# Shaping a nanobody against a Myxococcales aspartic protease

A surface that mixes greasy side chains with acidic ones poses a chemical problem. Covering the greasy parts releases water favorably, but burying a charge without a partner is costly. Our target, a clan AA aspartic protease from a Myxococcales bacterium, offers such a surface, much of it in loops. All structures and binding effects described here come from calculation, not experiment.

Target sequence: MKRFATSFDPDGELIVVEGRIAGPRGSSGGRLVLDTGAAMTTITPELAELLGYSAREGLRRTRVHTALGSEEGYLLEVAELMALGTVLQRFRVHVFDLGYDDIDGLVGLSFLRRLNYEIRSAEYRVLVEPVARATA

Starting nanobody: QVQLVESGGGLVQAGGSLRLSCAASGYTSRLYAMGWYRQAPGKERELVAGITRKSGSPYYADSVKGRFTISRDNAKNTVYLQMNSLKPEDTAVYYCAATLSLSLSTIYWGQGTQVTVSS

Folding the sequences together gives this model.
Amino acid sequence: MKRFATSFDPDGELIVVEGRIAGPRGSSGGRLVLDTGAAMTTITPELAELLGYSAREGLRRTRVHTALGSEEGYLLEVAELMALGTVLQRFRVHVFDLGYDDIDGLVGLSFLRRLNYEIRSAEYRVLVEPVARATA
Amino acid sequence: QVQLVESGGGLVQAGGSLRLSCAASGYTSRLYAMGWYRQAPGKERELVAGITRKSGSPYYADSVKGRFTISRDNAKNTVYLQMNSLKPEDTAVYYCAATLSLSLSTIYWGQGTQVTVSS
């Protein structure tokens, strides 16, 4: 069975993978944290605006609760999200500020539950099995 | 590692004002949010106010809205809490808190500063 594989920085504090997100003004690459502790996949407001989205294009306003209060954001359907060798169309993400200047988003369980994946810590790699296609 | 040092606590009469300061040092380049908790004797520690690095809308507990103002100086890695119209029920130890991101559960704590409001 062929697997998609991608490496992550052995010295990094976070597992960062490359993604690509599409919107009305085209597509953009993005640095995404692989985060199995996050329920929803998230992108920053800056990336959403670069792609041609704003809160007005959002499905609804949202609020995320934190140890130091809450942050407002919105739920957004992006045209396409590609990460970990997988492409999803019309995919829902949260949009809110993550507080990192060098991170464009999080890949959360909303995306990851669509995959079989392994985090190979000693090899500094993520292995992902291809999404099975429906067959007759 | 992040170290937080509070100052500005003390004794004040009801209706008075105090300004708390909290300076962060150490690994401060990734400080996302800073804020203040308080704990009165025999009570649970409670969130009072919080502010993010990008100065989004500050958070305030309902009990302090309109009386307290949080602000942040990112160049100095310092957060301030201006406390006006103080009441005896504001008496507590006030703790500075900081976190590195919204998704991380690690909270860095200061040692606390006592605020006492007398009638």

Residues are numbered sequentially along each chain, without an antibody numbering scheme. Swaps are always in the binder, and each mutant is built on and compared with the current lead, the best design so far.

## The three CDR loops

The starting nanobody has no reliably modelled placement on the target, so its residues have no known partners. We begin with L100→R, which puts a positive charge in CDR3. Predicted affinity is about unchanged, and the swap is not kept. The placement remains uncertain, so there are no contacts to interpret.

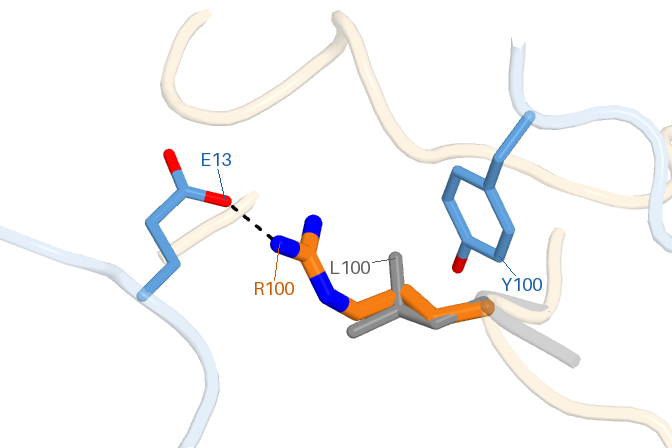
L100→R near target E13 and Y100, with the old binder laid onto the new pose; the old side chain is gray, the new one orange and target residues blue. The close-ups each come from a single predicted structure, whose polar contacts are dashed; some don't hold up in repeat predictions, and the text doesn't count them.

R30→K exchanges one positive side chain for another in CDR1. Per the model, this probably leaves recognition of the target much as it was, and the lead keeps arginine. The lysine's main chain hydrogen-bonds to target Y100, a contact that needs no particular side chain.

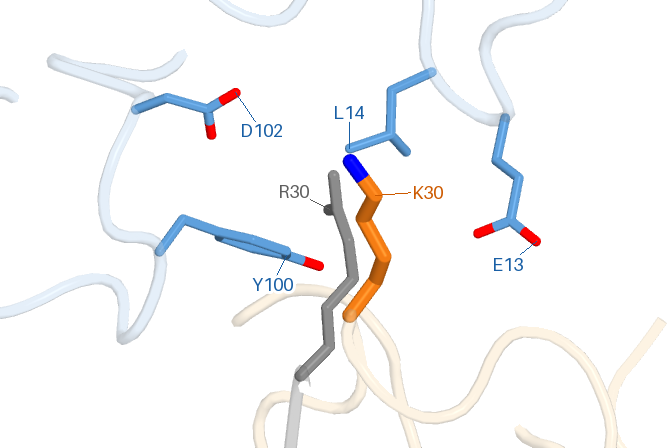
R30→K with target E13, L14, Y100 and D102.

Y59→F removes a hydroxyl from a CDR2 ring. The mutant roughly matches the current lead in the prediction and is set aside. With the complex still unresolved, we learn little about the hydroxyl's role.

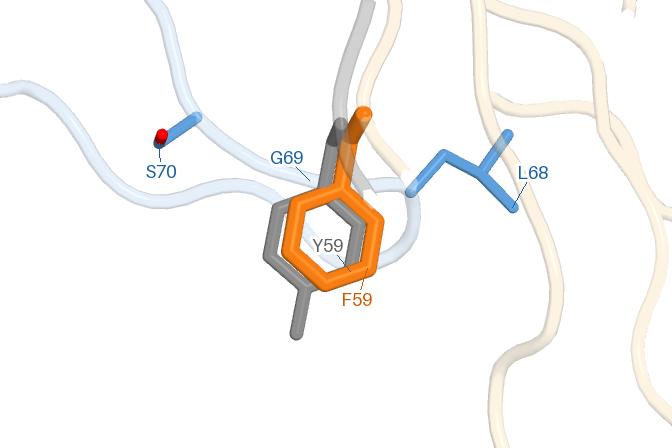
Y59→F with target L68, G69 and S70.

S101→Y replaces a small polar CDR3 residue with a large aromatic one. Computationally, this binder binds comparably to the lead, so serine stays. The added ring does not produce a definite binding mode.

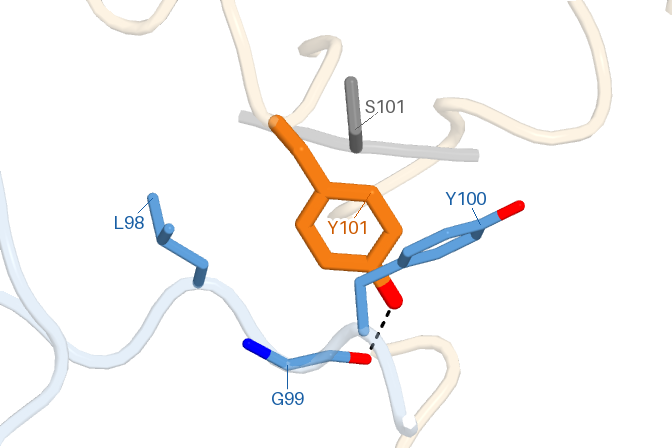
S101→Y with target L98, G99 and Y100.

L102→A trims the neighboring CDR3 leucine to a methyl group. Expected affinity is again about the same, and the swap is dropped. A binder that has not settled on the target may have little to lose from a shorter side chain.

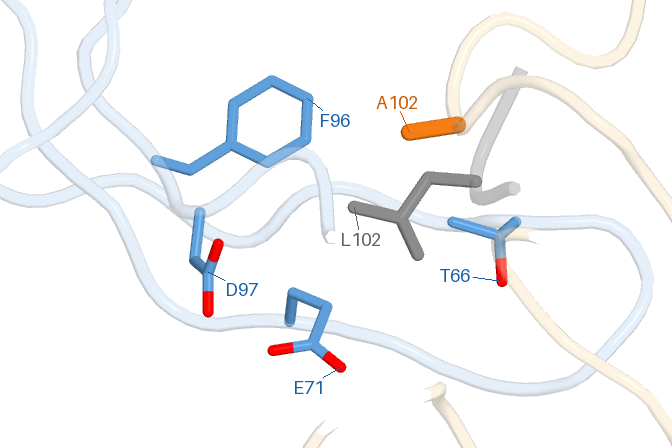
L102→A with target T66, E71, F96 and D97.

L102→K puts a long, charged side chain at the same position. The model suggests that this impairs recognition, and leucine is retained. No dependable contacts explain the drop, but since alanine is tolerated, lysine's charge or length is a likelier cause than the loss of leucine.

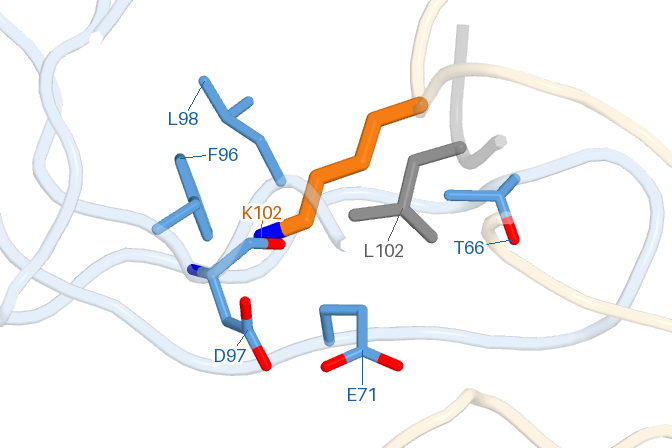
L102→K with target T66, E71, F96, D97 and L98.

## The ends of CDR1 and CDR2, and the middle of CDR3

G35→S + S101→F adds a hydroxyl at the end of CDR1 and a phenyl ring in CDR3, where neither old residue has an assigned partner. The double mutant is predicted to outperform the starting design and becomes the current lead. A defined interface appears: binder S35 hydrogen-bonds to the backbone of target A67, while binder F101 lies against target V33, L98 and Y100. A polar anchor and a hydrophobic contact could together fix the orientation, but neither swap is tested alone, so neither can take the credit.

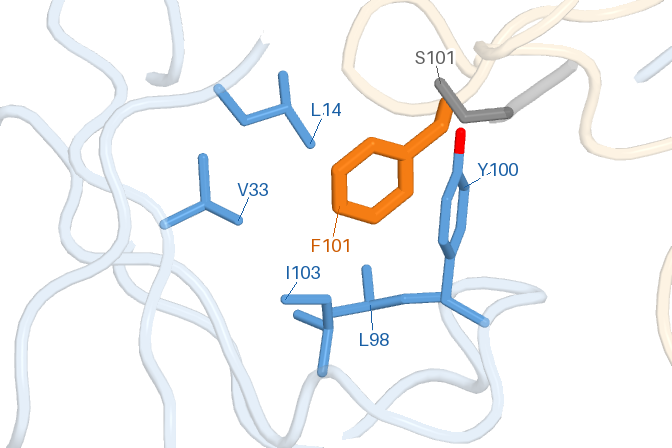
S101→F with target L14, V33, L98, Y100 and I103.

G50→R + L104→E introduces two charges. In the lead, CDR2's G50 just grazes target L68, and CDR3's L104 rests on target F96. Computed binding is far weaker, and both swaps are discarded. The model can no longer place the binder reliably. Arginine may crowd a tight spot, and glutamate is a poor partner for a phenyl ring, but this mutant cannot separate the two effects.

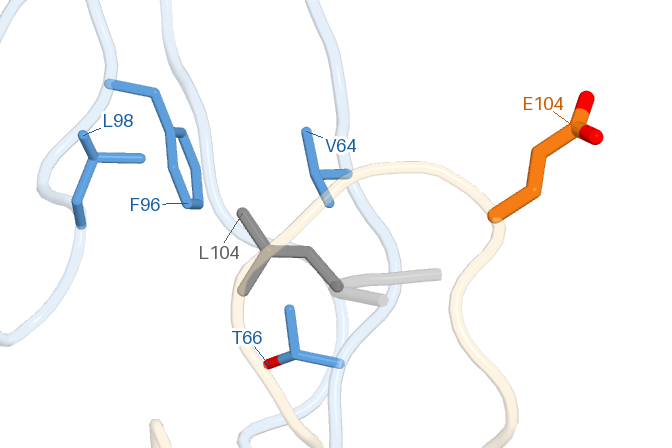
L104→E with target V64, T66, F96 and L98, the mutant laid onto the earlier design's pose.

F101→L changes the CDR3 ring that contacts target V33, L98 and Y100 into a smaller, branched hydrocarbon. Predicted affinity improves, and this mutant takes over as lead. Leucine gives up target V33 but keeps L98 and Y100, and binder Y32 gains contact with target F96. The smaller side chain plausibly lets the neighboring loops settle better while still covering the greasy patch.

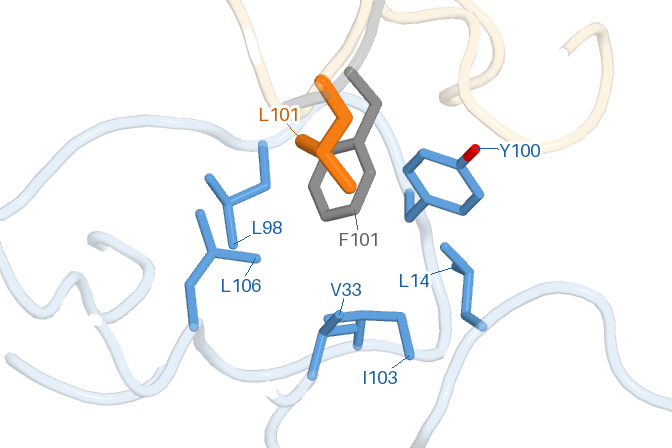
F101→L with target L14, V33, L98, Y100, I103 and L106.

## Around target residues 64 to 68

A97→E places an acid at the base of CDR3, where the alanine lightly brushes target A67. Per the model, recognition is probably severely impaired, so alanine stays. The defined binding mode disappears. A light contact need not mean spare room, and glutamate would probably bury a charge where nothing can neutralize it.

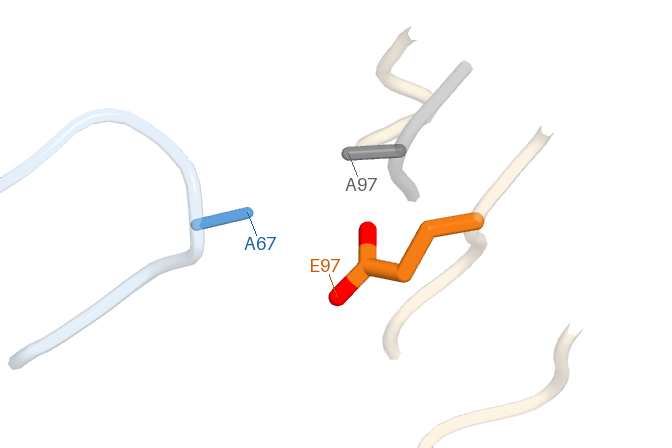
A97→E with target A67.

S105→T adds a methyl group to a CDR3 serine that only skims target H65. In the prediction, the mutant underperforms the lead and is not adopted. Threonine makes faint contact with both target V64 and H65, which does not explain the loss. Its branching may suit the loop's shape less well.

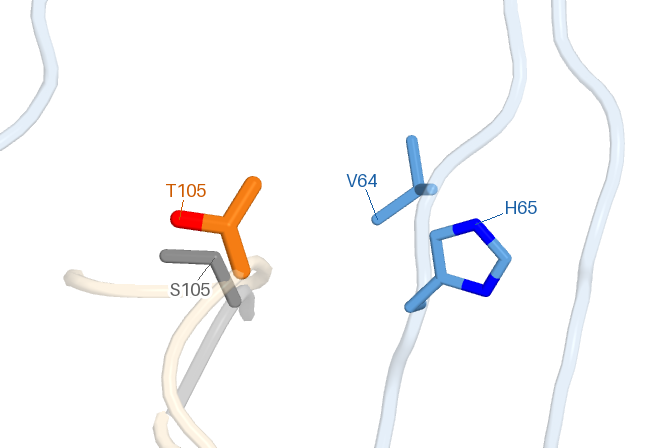
S105→T with target V64 and H65.

S35→H substitutes an imidazole ring for the hydroxyl that bonds to the backbone of target A67. Computationally, this binder compares very unfavorably with the lead, which keeps its serine. No trustworthy pose remains. Histidine can form hydrogen bonds too, but it is probably too bulky to make this one at the same distance.

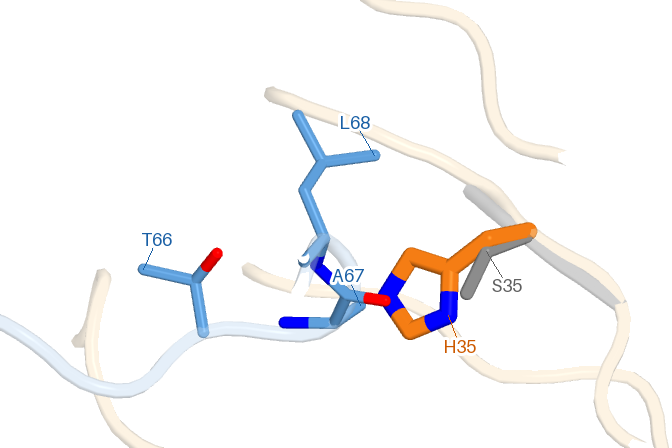
S35→H with target T66, A67 and L68, the mutant laid onto the earlier design's pose.

I107→L moves a branch point in a CDR3 side chain that sits against target T66 and A67. Modelled affinity is reduced, and isoleucine is kept. Leucine touches the same two residues, and new contacts even appear between binder S35 and target A67, and between binder L102 and target L106. These do not account for the outcome, a reminder that more contacts need not mean a better fit.

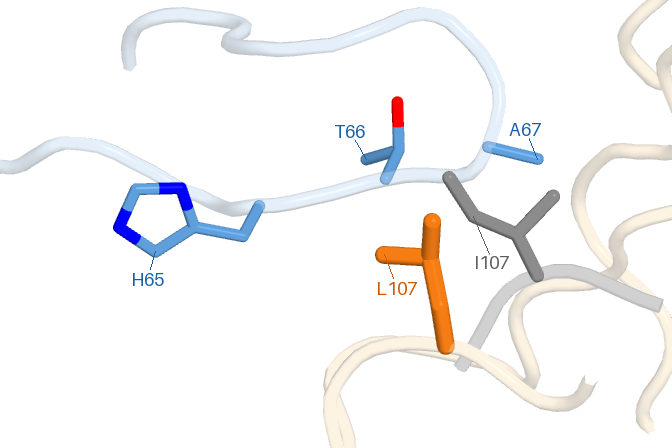
I107→L with target H65, T66 and A67.

G50→F puts an uncharged ring at the CDR2 glycine that grazes target L68. The model indicates that this greatly impairs recognition, and the swap is rejected. As with the mutant carrying arginine here, the binder loses its defined placement. Bulk is what the two side chains share, so glycine probably serves by leaving room for the target's loop.

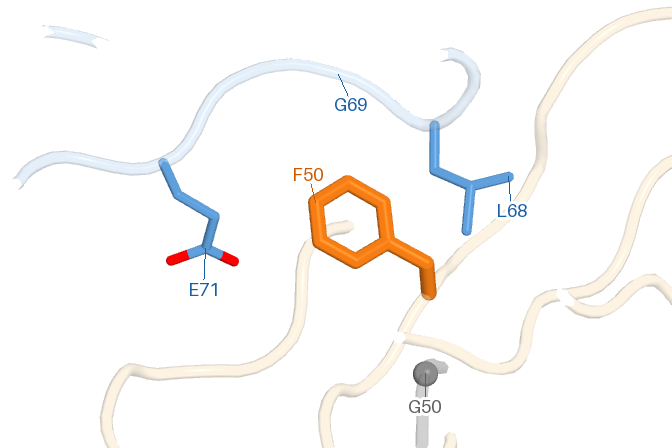
G50→F with target L68, G69 and E71.

## CDR3 and CDR2 along target residues 66 to 100

L101→Y brings an aromatic ring, with a hydroxyl, to the CDR3 position that contacts target L98 and Y100. The mutant is predicted to fall far below the lead, so leucine remains. Tyrosine touches target L14 instead, binder L102 picks up target V33, and binder Y32 loses target F96. Leucine beats both rings here, and tyrosine earlier offered nothing over serine, which suggests that the patch prefers a compact, wholly nonpolar partner.

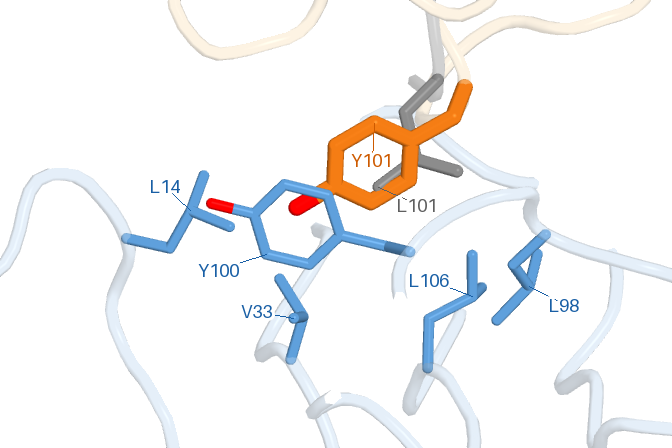
L101→Y with target L14, V33, L98, Y100 and L106.

T99→W enlarges a CDR3 threonine that both leans on target T66 and hydrogen-bonds to the backbone of target A67. Computed binding is much poorer than the lead's, and threonine stays. The complex again becomes indeterminate. Tryptophan removes the hydroxyl and adds a large ring system, either of which could disrupt a close approach to the backbone.

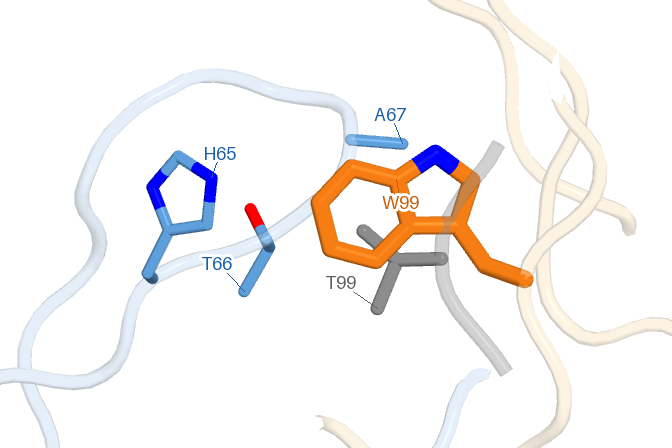
T99→W with target H65, T66 and A67.

R53→Q replaces a CDR2 arginine lying against target Y100 with a shorter, neutral amide. Predicted affinity improves greatly, and the mutant becomes the lead. Glutamine keeps the contact with target Y100, and the main changes occur elsewhere. Binder R30 now forms salt bridges with target E13 and D102 and also lies against Y100. Meanwhile, binder S29 leaves target E13, binder Y32 leaves target G99, and binder K54 loses its salt bridge to target E46. Removing one arginine may relieve crowding or repulsion near Y100, letting the other reach the two acids.

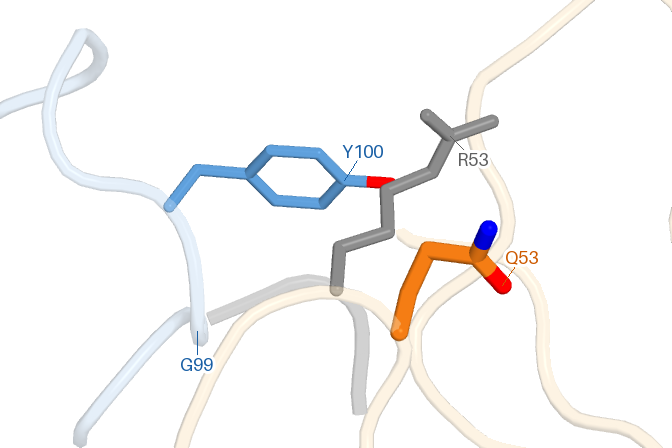
R53→Q with target G99 and Y100.

## The assembled interface

This last mutant is the best design overall. It differs from the start by G35→S + R53→Q + S101→L, has a confidently modelled interface and is predicted to bind far better.

Final nanobody: QVQLVESGGGLVQAGGSLRLSCAASGYTSRLYAMSWYRQAPGKERELVAGITQKSGSPYYADSVKGRFTISRDNAKNTVYLQMNSLKPEDTAVYYCAATLLLSLSTIYWGQGTQVTVSS

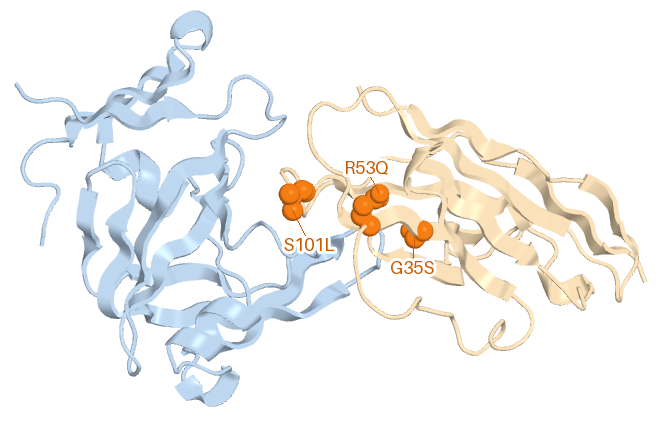
The whole final complex, with the target pale blue, the binder pale orange and the side chains that differ from the start as orange spheres.

The predictions favor a close polar fit around the backbone of target A67, which takes hydrogen bonds from binder S35, T99 and framework Y37. Small hydroxyl-bearing side chains suit positions 35 and 99. Nearby, binder A33 and L47 meet target L68, and binder I107 covers target T66 and A67. Isoleucine is preferred to leucine at 107, and serine to threonine at 105.

On the greasy surface, the modelled interface relies largely on leucines: binder L101 against target L98 and Y100, L102 against target L14, V33 and D35, and L104 against target F96. Binder Y32 adds a ring against target F96 and L98 and a hydrogen bond to target E71.

At the acidic edge, the favored arrangement has binder R30 bridging target E13 and D102, with neutral Q53 and with K54 alongside target Y100. The predictions argue against bulk at binder positions 35, 50 and 99, an acid at 97 and tyrosine at 101. They favor keeping the approach to the target's A67 loop uncluttered and placing charges where an opposite charge can meet them.